The target is a protein-N(Pi)-phosphohistidine-sugar phosphotransferase from Bacillota, or possibly one domain of it: MLNIALCCSAAMSTSLLVNKMIDEANKQGIQIHIWAKGVNEIEAETKDVDVILIAPQVKYAKKQIEKRVSPIPVIEISMKDYGLMNGKNIFNNIINIMQKS

The starting design is a helical minibinder of 91 residues: SRQAMDEALVDNLGGLMDDLSEAEKRADAEGQRLIREAKRKYRGFRRAVRRRESREAIELAFNRLLAAIFAVLEHLGDPEIERKFYDSMRV

Predicted complex (target, then binder):
Amino acid sequence: MLNIALCCSAAMSTSLLVNKMIDEANKQGIQIHIWAKGVNEIEAETKDVDVILIAPQVKYAKKQIEKRVSPIPVIEISMKDYGLMNGKNIFNNIINIMQKS
Amino acid sequence: SRQAMDEALVDNLGGLMDDLSEAEKRADAEGQRLIREAKRKYRGFRRAVRRRESREAIELAFNRLLAAIFAVLEHLGDPEIERKFYDSMRV
């Protein structure tokens, strides 16, 4: 099971994107859990999280969050993928990055 | 509440649209086009929130607006406008 925390502004625009990512994971036979969180809800003691995604509207907080959650990897979602809600490409990018570690 | 947070975003982004209208006066033709597109997407997002459309419709309108705003930010390269955008995301 892959546990993902998605950091975004006031949890806006998370349900549709999350569902598209879940659809892709299901097609690949991979179990995932995705939680949406605001910047201030990401805590140093976040447990059972394999990767944190940063939505582009909160890009300014990436370094702060990386420092707070180290060594959990923090991945930016591209503007193109976020605007198109391309959950397939976002999910595949996560898998590719996780495989390189 | 969810509606209250959505309306706070509408209000904050309305302020950003006013800032973009000022920037439009000094932008090149492509910047003007991108700003007009962002304003059009803003009106669609505002309408979806005020009409209490489905969560999916509101979120889609928001994502389309964000894409249009980021195209403006990238084209203008103005750090002050970029800062105002990020400030508007704080709800």

The site comprises three stretches of the target: a loop from S9 to T14 that leads into a helix at S15, L16 and L17; a loop carrying P56, Q57, K59 and Y60; and a mostly helical segment from M79 to M85. All structures and effects described here are computed predictions, not measurements. Each trial edits the best binder so far, called the reference, and is compared with it.

## Trial 1: M89L

Binder M89, in helix 4, rests against target S9 and Q57, and its backbone hydrogen-bonds to S9. If M89L is made in this binder, predicted binding goes down. The variant cannot be placed reliably on the target and is set aside. In this starting arrangement, branched leucine may fit less easily than flexible methionine.

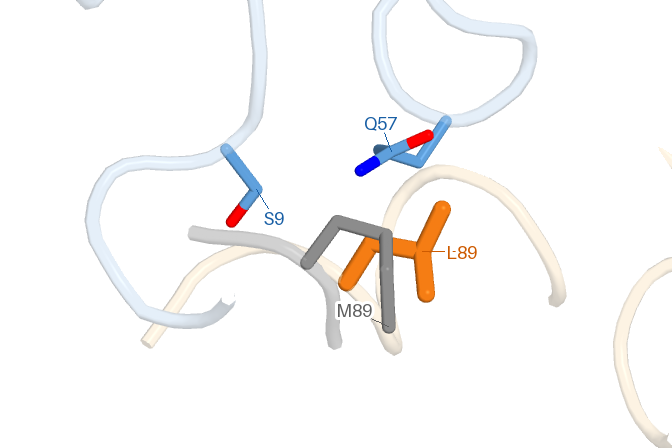
M89L beside target S9 and Q57, with the old side chain gray, the new one orange and target residues blue. In every panel, a dashed line is a polar contact in that particular model; a bond that most other predictions lack is treated as absent in the text.

## Trial 2: D6L

Binder D6, in helix 1, only grazes target M12. Under D6L, the computed affinity does not move appreciably, and the edit is not kept. The leucine meets target A11 and binder E59 gains contact with target L16, but binder R2 loses its hydrogen bond to the backbone of target A10. These changes may cancel.

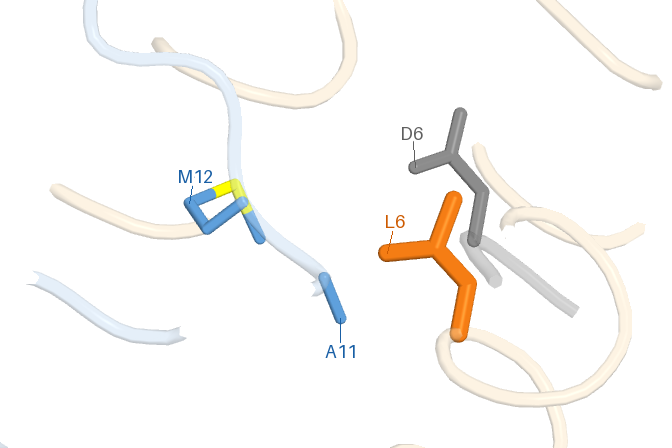
D6L with target A11 and M12.

## Trial 3: E59L/F70W

In helix 3, binder E59 touches target S13 and hydrogen-bonds to the side chain and backbone of S15, while binder F70 lies against target P56 and M79. If the binder undergoes E59L/F70W, its complex is expected to form less readily, so the reference stands. No dependable pose emerges. Leucine cannot make glutamate's hydrogen bonds and tryptophan adds bulk, so either edit could be responsible.

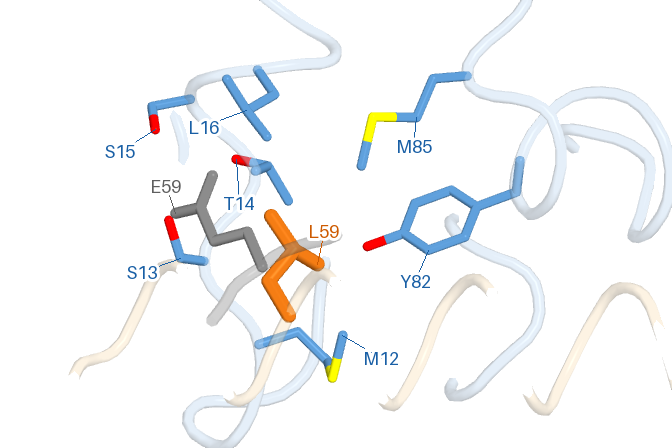
E59L with target M12 through L16, Y82 and M85.

## Trial 4: A67G

Binder A67, in helix 3, lightly brushes target M79 and G83. Against the reference, A67G likely ties on predicted binding, and alanine stays. The glycine makes no consistent contact with the target, suggesting that the lost methyl group contributes little in this pose.

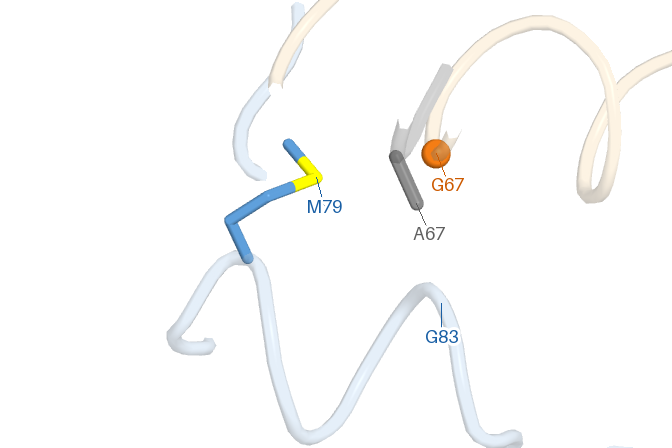
A67G near target M79 and G83.

## Trial 5: N63E/L66F/F70Y

These edits run along one face of helix 3. Binder N63 touches target Y82 and M85 and hydrogen-bonds to the Y82 backbone, L66 meets target Q57 and Y82, and F70 meets target P56 and M79. Relative to the reference, N63E/L66F/F70Y makes the modelled interaction weaker, and the edits are dropped. The variant's placement is uncertain. A new charge and two larger side chains may suit this rather nonpolar surface poorly, but their effects cannot be separated.

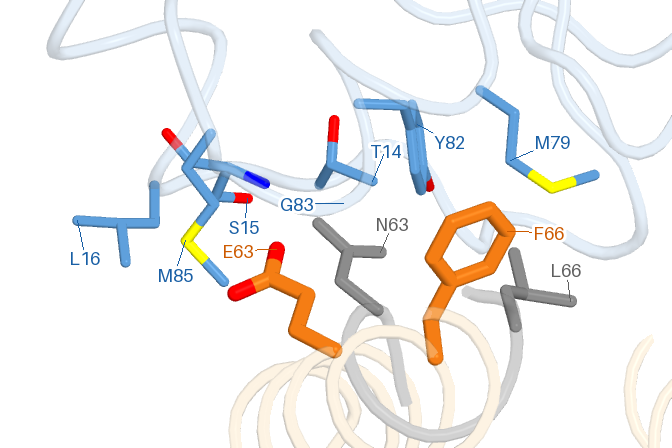
N63E/L66F with target residues including M79, Y82, G83 and M85.

## Trial 6: F45L

Binder F45 reaches from helix 2 to target M12. What F45L produces is essentially unaltered predicted binding, so phenylalanine remains. The leucine has no lasting target contact, while binder D6 settles against target M12. The ring may be dispensable because other binder residues also cover that methionine.

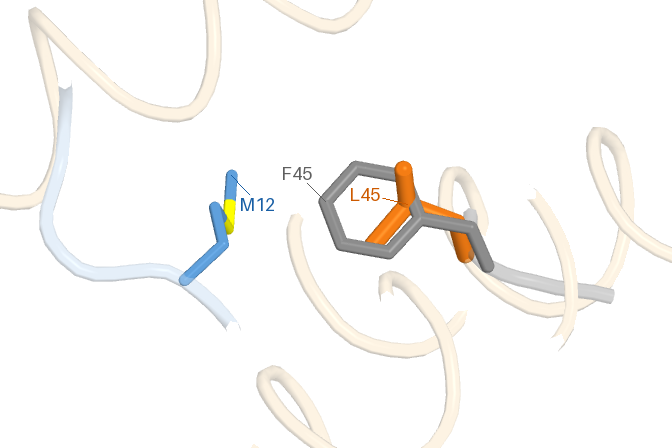
F45L beside target M12.

## Trial 7: F62R/M89F

Binder F62, in helix 3, leans on target M12, and binder M89 contacts target S9 and Q57. If F62R/M89F is made, predicted binding stays about level, and neither edit is carried forward.

The arginine still touches target M12 and adds a hydrogen bond to the S13 backbone, while the new phenylalanine trades target S9 for M12 and keeps Q57. Binder E59 gains contacts with target L16, L17 and M85, but binder F45 leaves M12. Gains and losses plausibly balance.

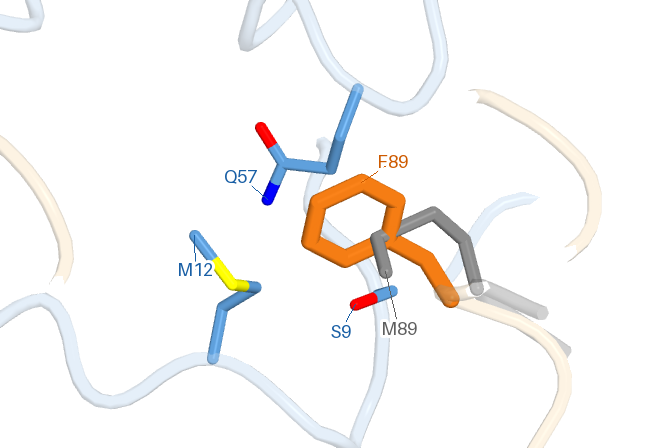
M89F with target S9, M12 and Q57.

## Trial 8: R55P/E56I/F70A

Along helix 3, binder R55 skims target M12, E56 lies against target L16, and F70 covers target P56 and M79. Under R55P/E56I/F70A, the computed affinity moves sharply upward, and this variant becomes the reference.

The binder shifts on the target. Its P55 grazes target S13, I56 meets L16, and A70 sits against M79 and K80. Binder E59 adds contact with target L16 and a hydrogen bond to the L17 backbone. Binder R2 moves from target A10 to A11, and binder F85 and Y86 leave target Q57. Isoleucine is probably a better partner for leucine than charged glutamate is, and the small alanine may let the helix reseat, but no single edit can be credited.

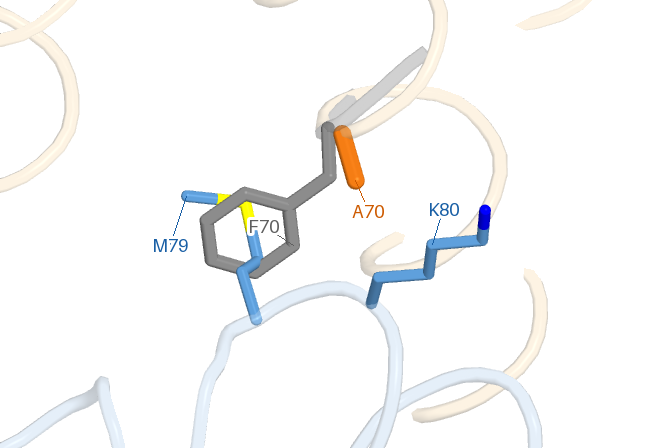
F70A with target M79 and K80, the old binder laid onto the new pose.

## Trial 9: I56G/E59S

Binder I56 contacts target L16. Binder E59 now lies along target S13 to L16, hydrogen-bonding to S13 and to the backbones of S15, L16 and L17. If the binder undergoes I56G/E59S, its complex is predicted to form far less readily, and the pair is rejected.

The glycine scarcely reaches target S13, while the serine touches M12 and S13 and bonds only to the S13 backbone. Binder M5 and L60 lose target A11 and L16 respectively, although binder N63 gains a bond to the target Y82 backbone. The likely cost is the combined loss of nonpolar cover on L16 and hydrogen bonds at the start of the target helix.

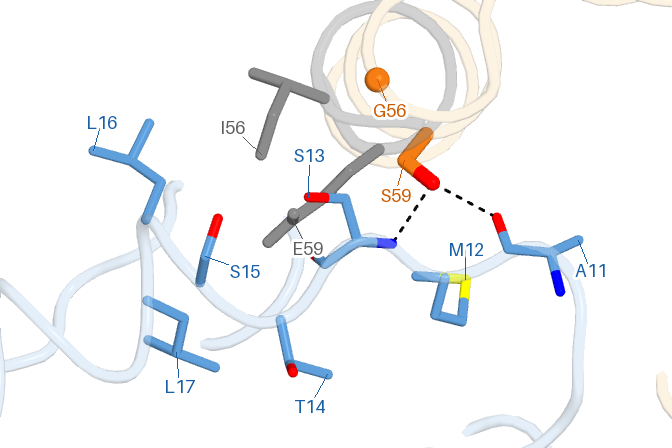
I56G/E59S with target A11 through L17.

## Trial 10: D6L

In the current pose, binder D6 makes only glancing contact with target A11 and M12. Against the reference, D6L likely wins on predicted binding, and it is carried forward. The leucine rests on target A11, a reasonable nonpolar pairing. The same edit ties in trial 2, where a hydrogen bond from binder R2 is lost; the absence of such a loss here may explain the difference.

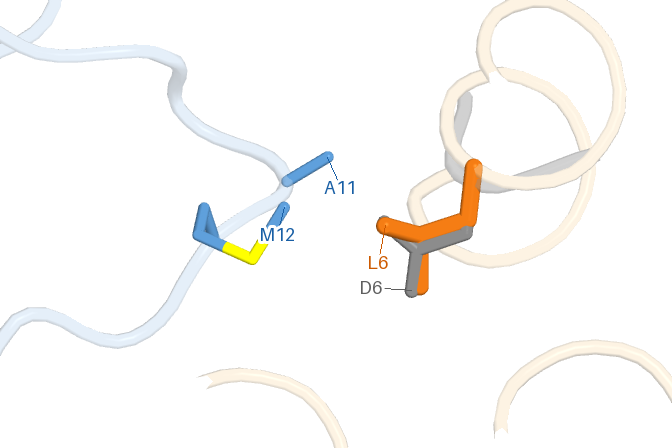
D6L beside target A11 and M12.

## Trial 11: E59R/L66Y/F85M

Binder E59 holds its hydrogen bonds to target S13 and S15 to L17, L66 touches target M79 and Y82, and F85, in helix 4, touches target M79. Relative to the reference, E59R/L66Y/F85M makes the modelled interaction much weaker, and it is discarded. No reliable arrangement is found. Charge reversal is a plausible cause, since backbone NH groups at the start of a helix favor an anion, but the other edits may contribute.

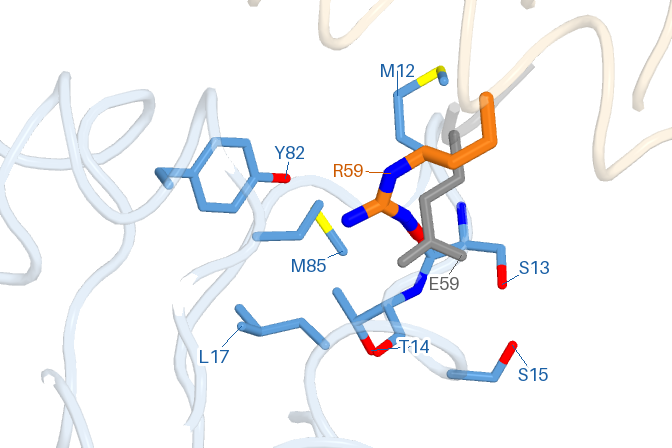
E59R with target M12 through S15, L17, Y82 and M85.

## Trial 12: E59W

Here binder E59 is replaced alone, testing its contacts with target S13 to L17. What E59W produces is far weaker predicted binding, so glutamate stays.

The tryptophan touches target M12, S13, T14, L16, L17 and M85, and hydrogen-bonds to Y82 and the S13 backbone. Binder I56 loses target L16, and binder N63 exchanges contact with target M85 for a bond to the Y82 backbone. Broad contact apparently cannot replace a carboxylate that accepts hydrogen bonds from the first turn of the target helix.

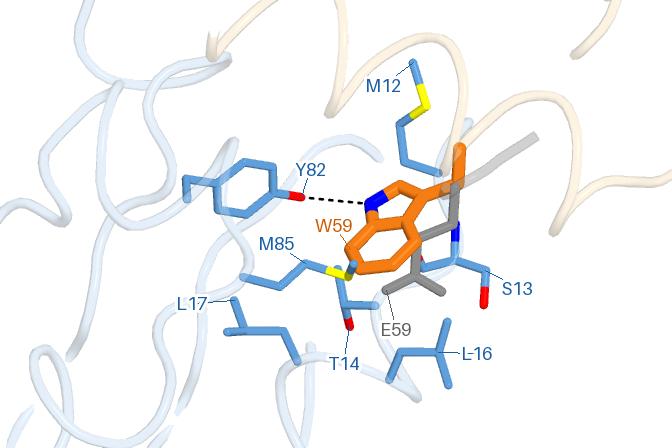
E59W among target M12, S13, T14, L16, L17, Y82 and M85.

## Trial 13: N63L/M89L

Binder N63 sits against target Y82, G83 and M85, and binder M89 against target Q57. If the binder undergoes N63L/M89L, its complex is expected to form much less readily, and the reference is unchanged. The pose is too uncertain to show new contacts. Binder position 63 may need a polar group near the target backbone, although this pair does not isolate that effect.

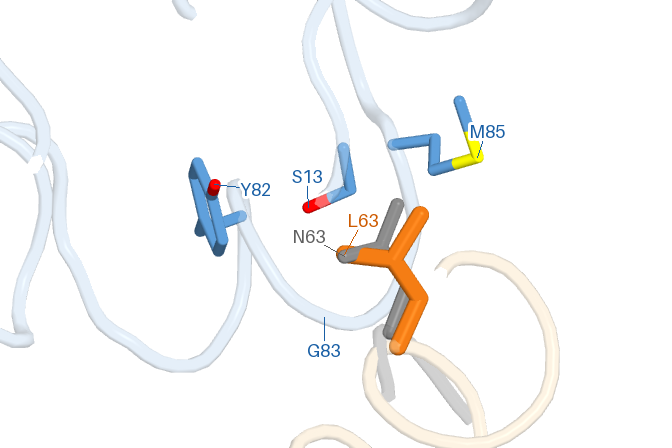
N63L with target S13, Y82, G83 and M85.

## Trial 14: F85N/M89L

In helix 4, binder F85 contacts target M79, and M89 contacts target Q57. Under F85N/M89L, the computed affinity moves upward, and both edits enter the reference.

The asparagine keeps target M79, and the leucine reaches P56 as well as Q57. Binder I58 gains target M12 and binder F62 gains target Y82, while binder L73 loses M79. A smaller residue at position 85 may let the helices settle differently. Since M89L alone fares worse in trial 1, its effect seems to depend on the pose and accompanying edits.

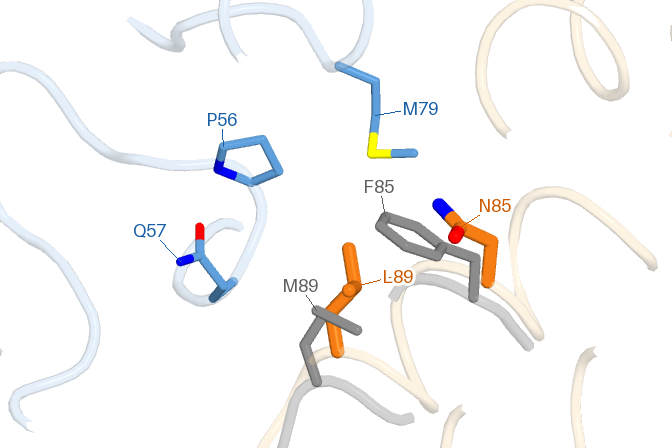
F85N/M89L with target P56, Q57 and M79.

## Trial 15: N63H

Binder N63 still lies against target Y82, G83 and M85. If the binder undergoes N63H, its complex is predicted to form about as readily, and asparagine is retained. The histidine keeps target Y82 and M85, loses G83, and hydrogen-bonds to the Y82 backbone. Both side chains can donate a hydrogen bond, which may make them interchangeable here.

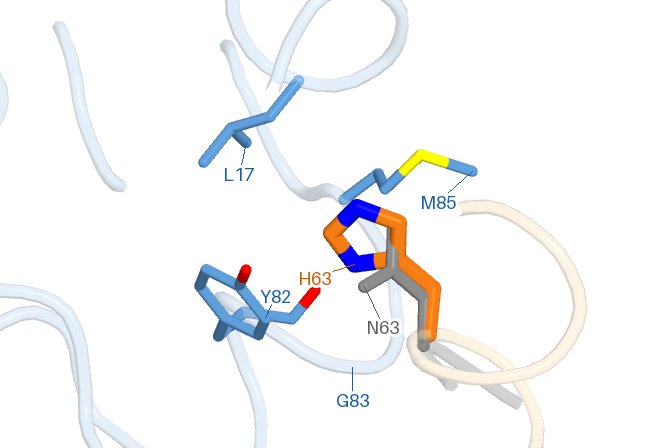
N63H with target L17, Y82, G83 and M85.

## Trial 16: L60R/R90E

Binder L60, in helix 3, touches target L16, and binder R90, in the terminal loop, lies against target Y60. Against the reference, L60R/R90E likely loses heavily on predicted binding, and it is not adopted. The variant has no trustworthy pose. Charge beside the target leucine may be unfavorable, as may the loss of arginine against the tyrosine ring, but the cause is unresolved.

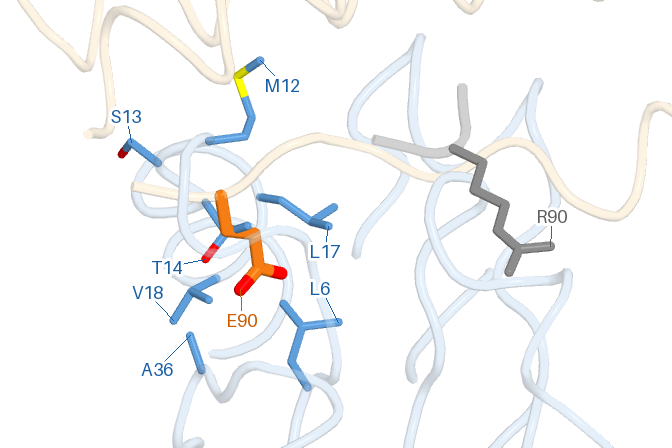
R90E, with the variant laid onto the earlier design's pose, and target residues including M12, S13, T14 and L17.

## The final design

The best design overall comes from trial 14 and carries D6L/R55P/E56I/F70A/F85N/M89L: SRQAMLEALVDNLGGLMDDLSEAEKRADAEGQRLIREAKRKYRGFRRAVRRRESPIAIELAFNRLLAAIAAVLEHLGDPEIERKNYDSLRV

It is predicted to bind far better than the start, and its interface is modelled with confidence.

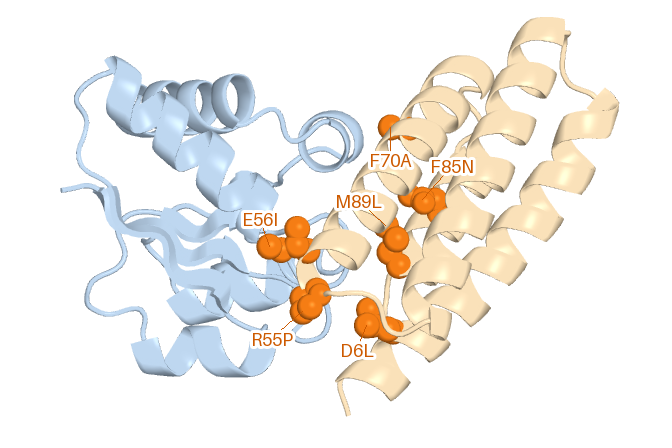
The final complex, with the target pale blue, the binder pale orange and side chains that differ from the start as orange spheres.

The predictions favor a binder whose helix 3 carries the interface, with glutamate at position 59 bonding to target S13 and the backbone of S15 to L17. Around it, they favor nonpolar I56 and L60 against target L16, asparagine or histidine at 63 beside target Y82, and L66 and a small A70 against target M79. At the edges, binder L6 suits target A11, and binder N85 and L89 together suit target M79, P56 and Q57. Of these positions, only 6, 59, 63 and 89 are edited singly, so the other preferences are inferred from combinations. Binder positions 45, 62 and 67 tolerate the changes tried, at least in the starting pose.

The clearest change to avoid is replacing binder E59, even with a residue that touches more of the target. More tentatively, the predictions disfavor glycine or charge facing target L16, glutamate or leucine at binder position 63, and aromatic bulk at binder positions 66 and 70.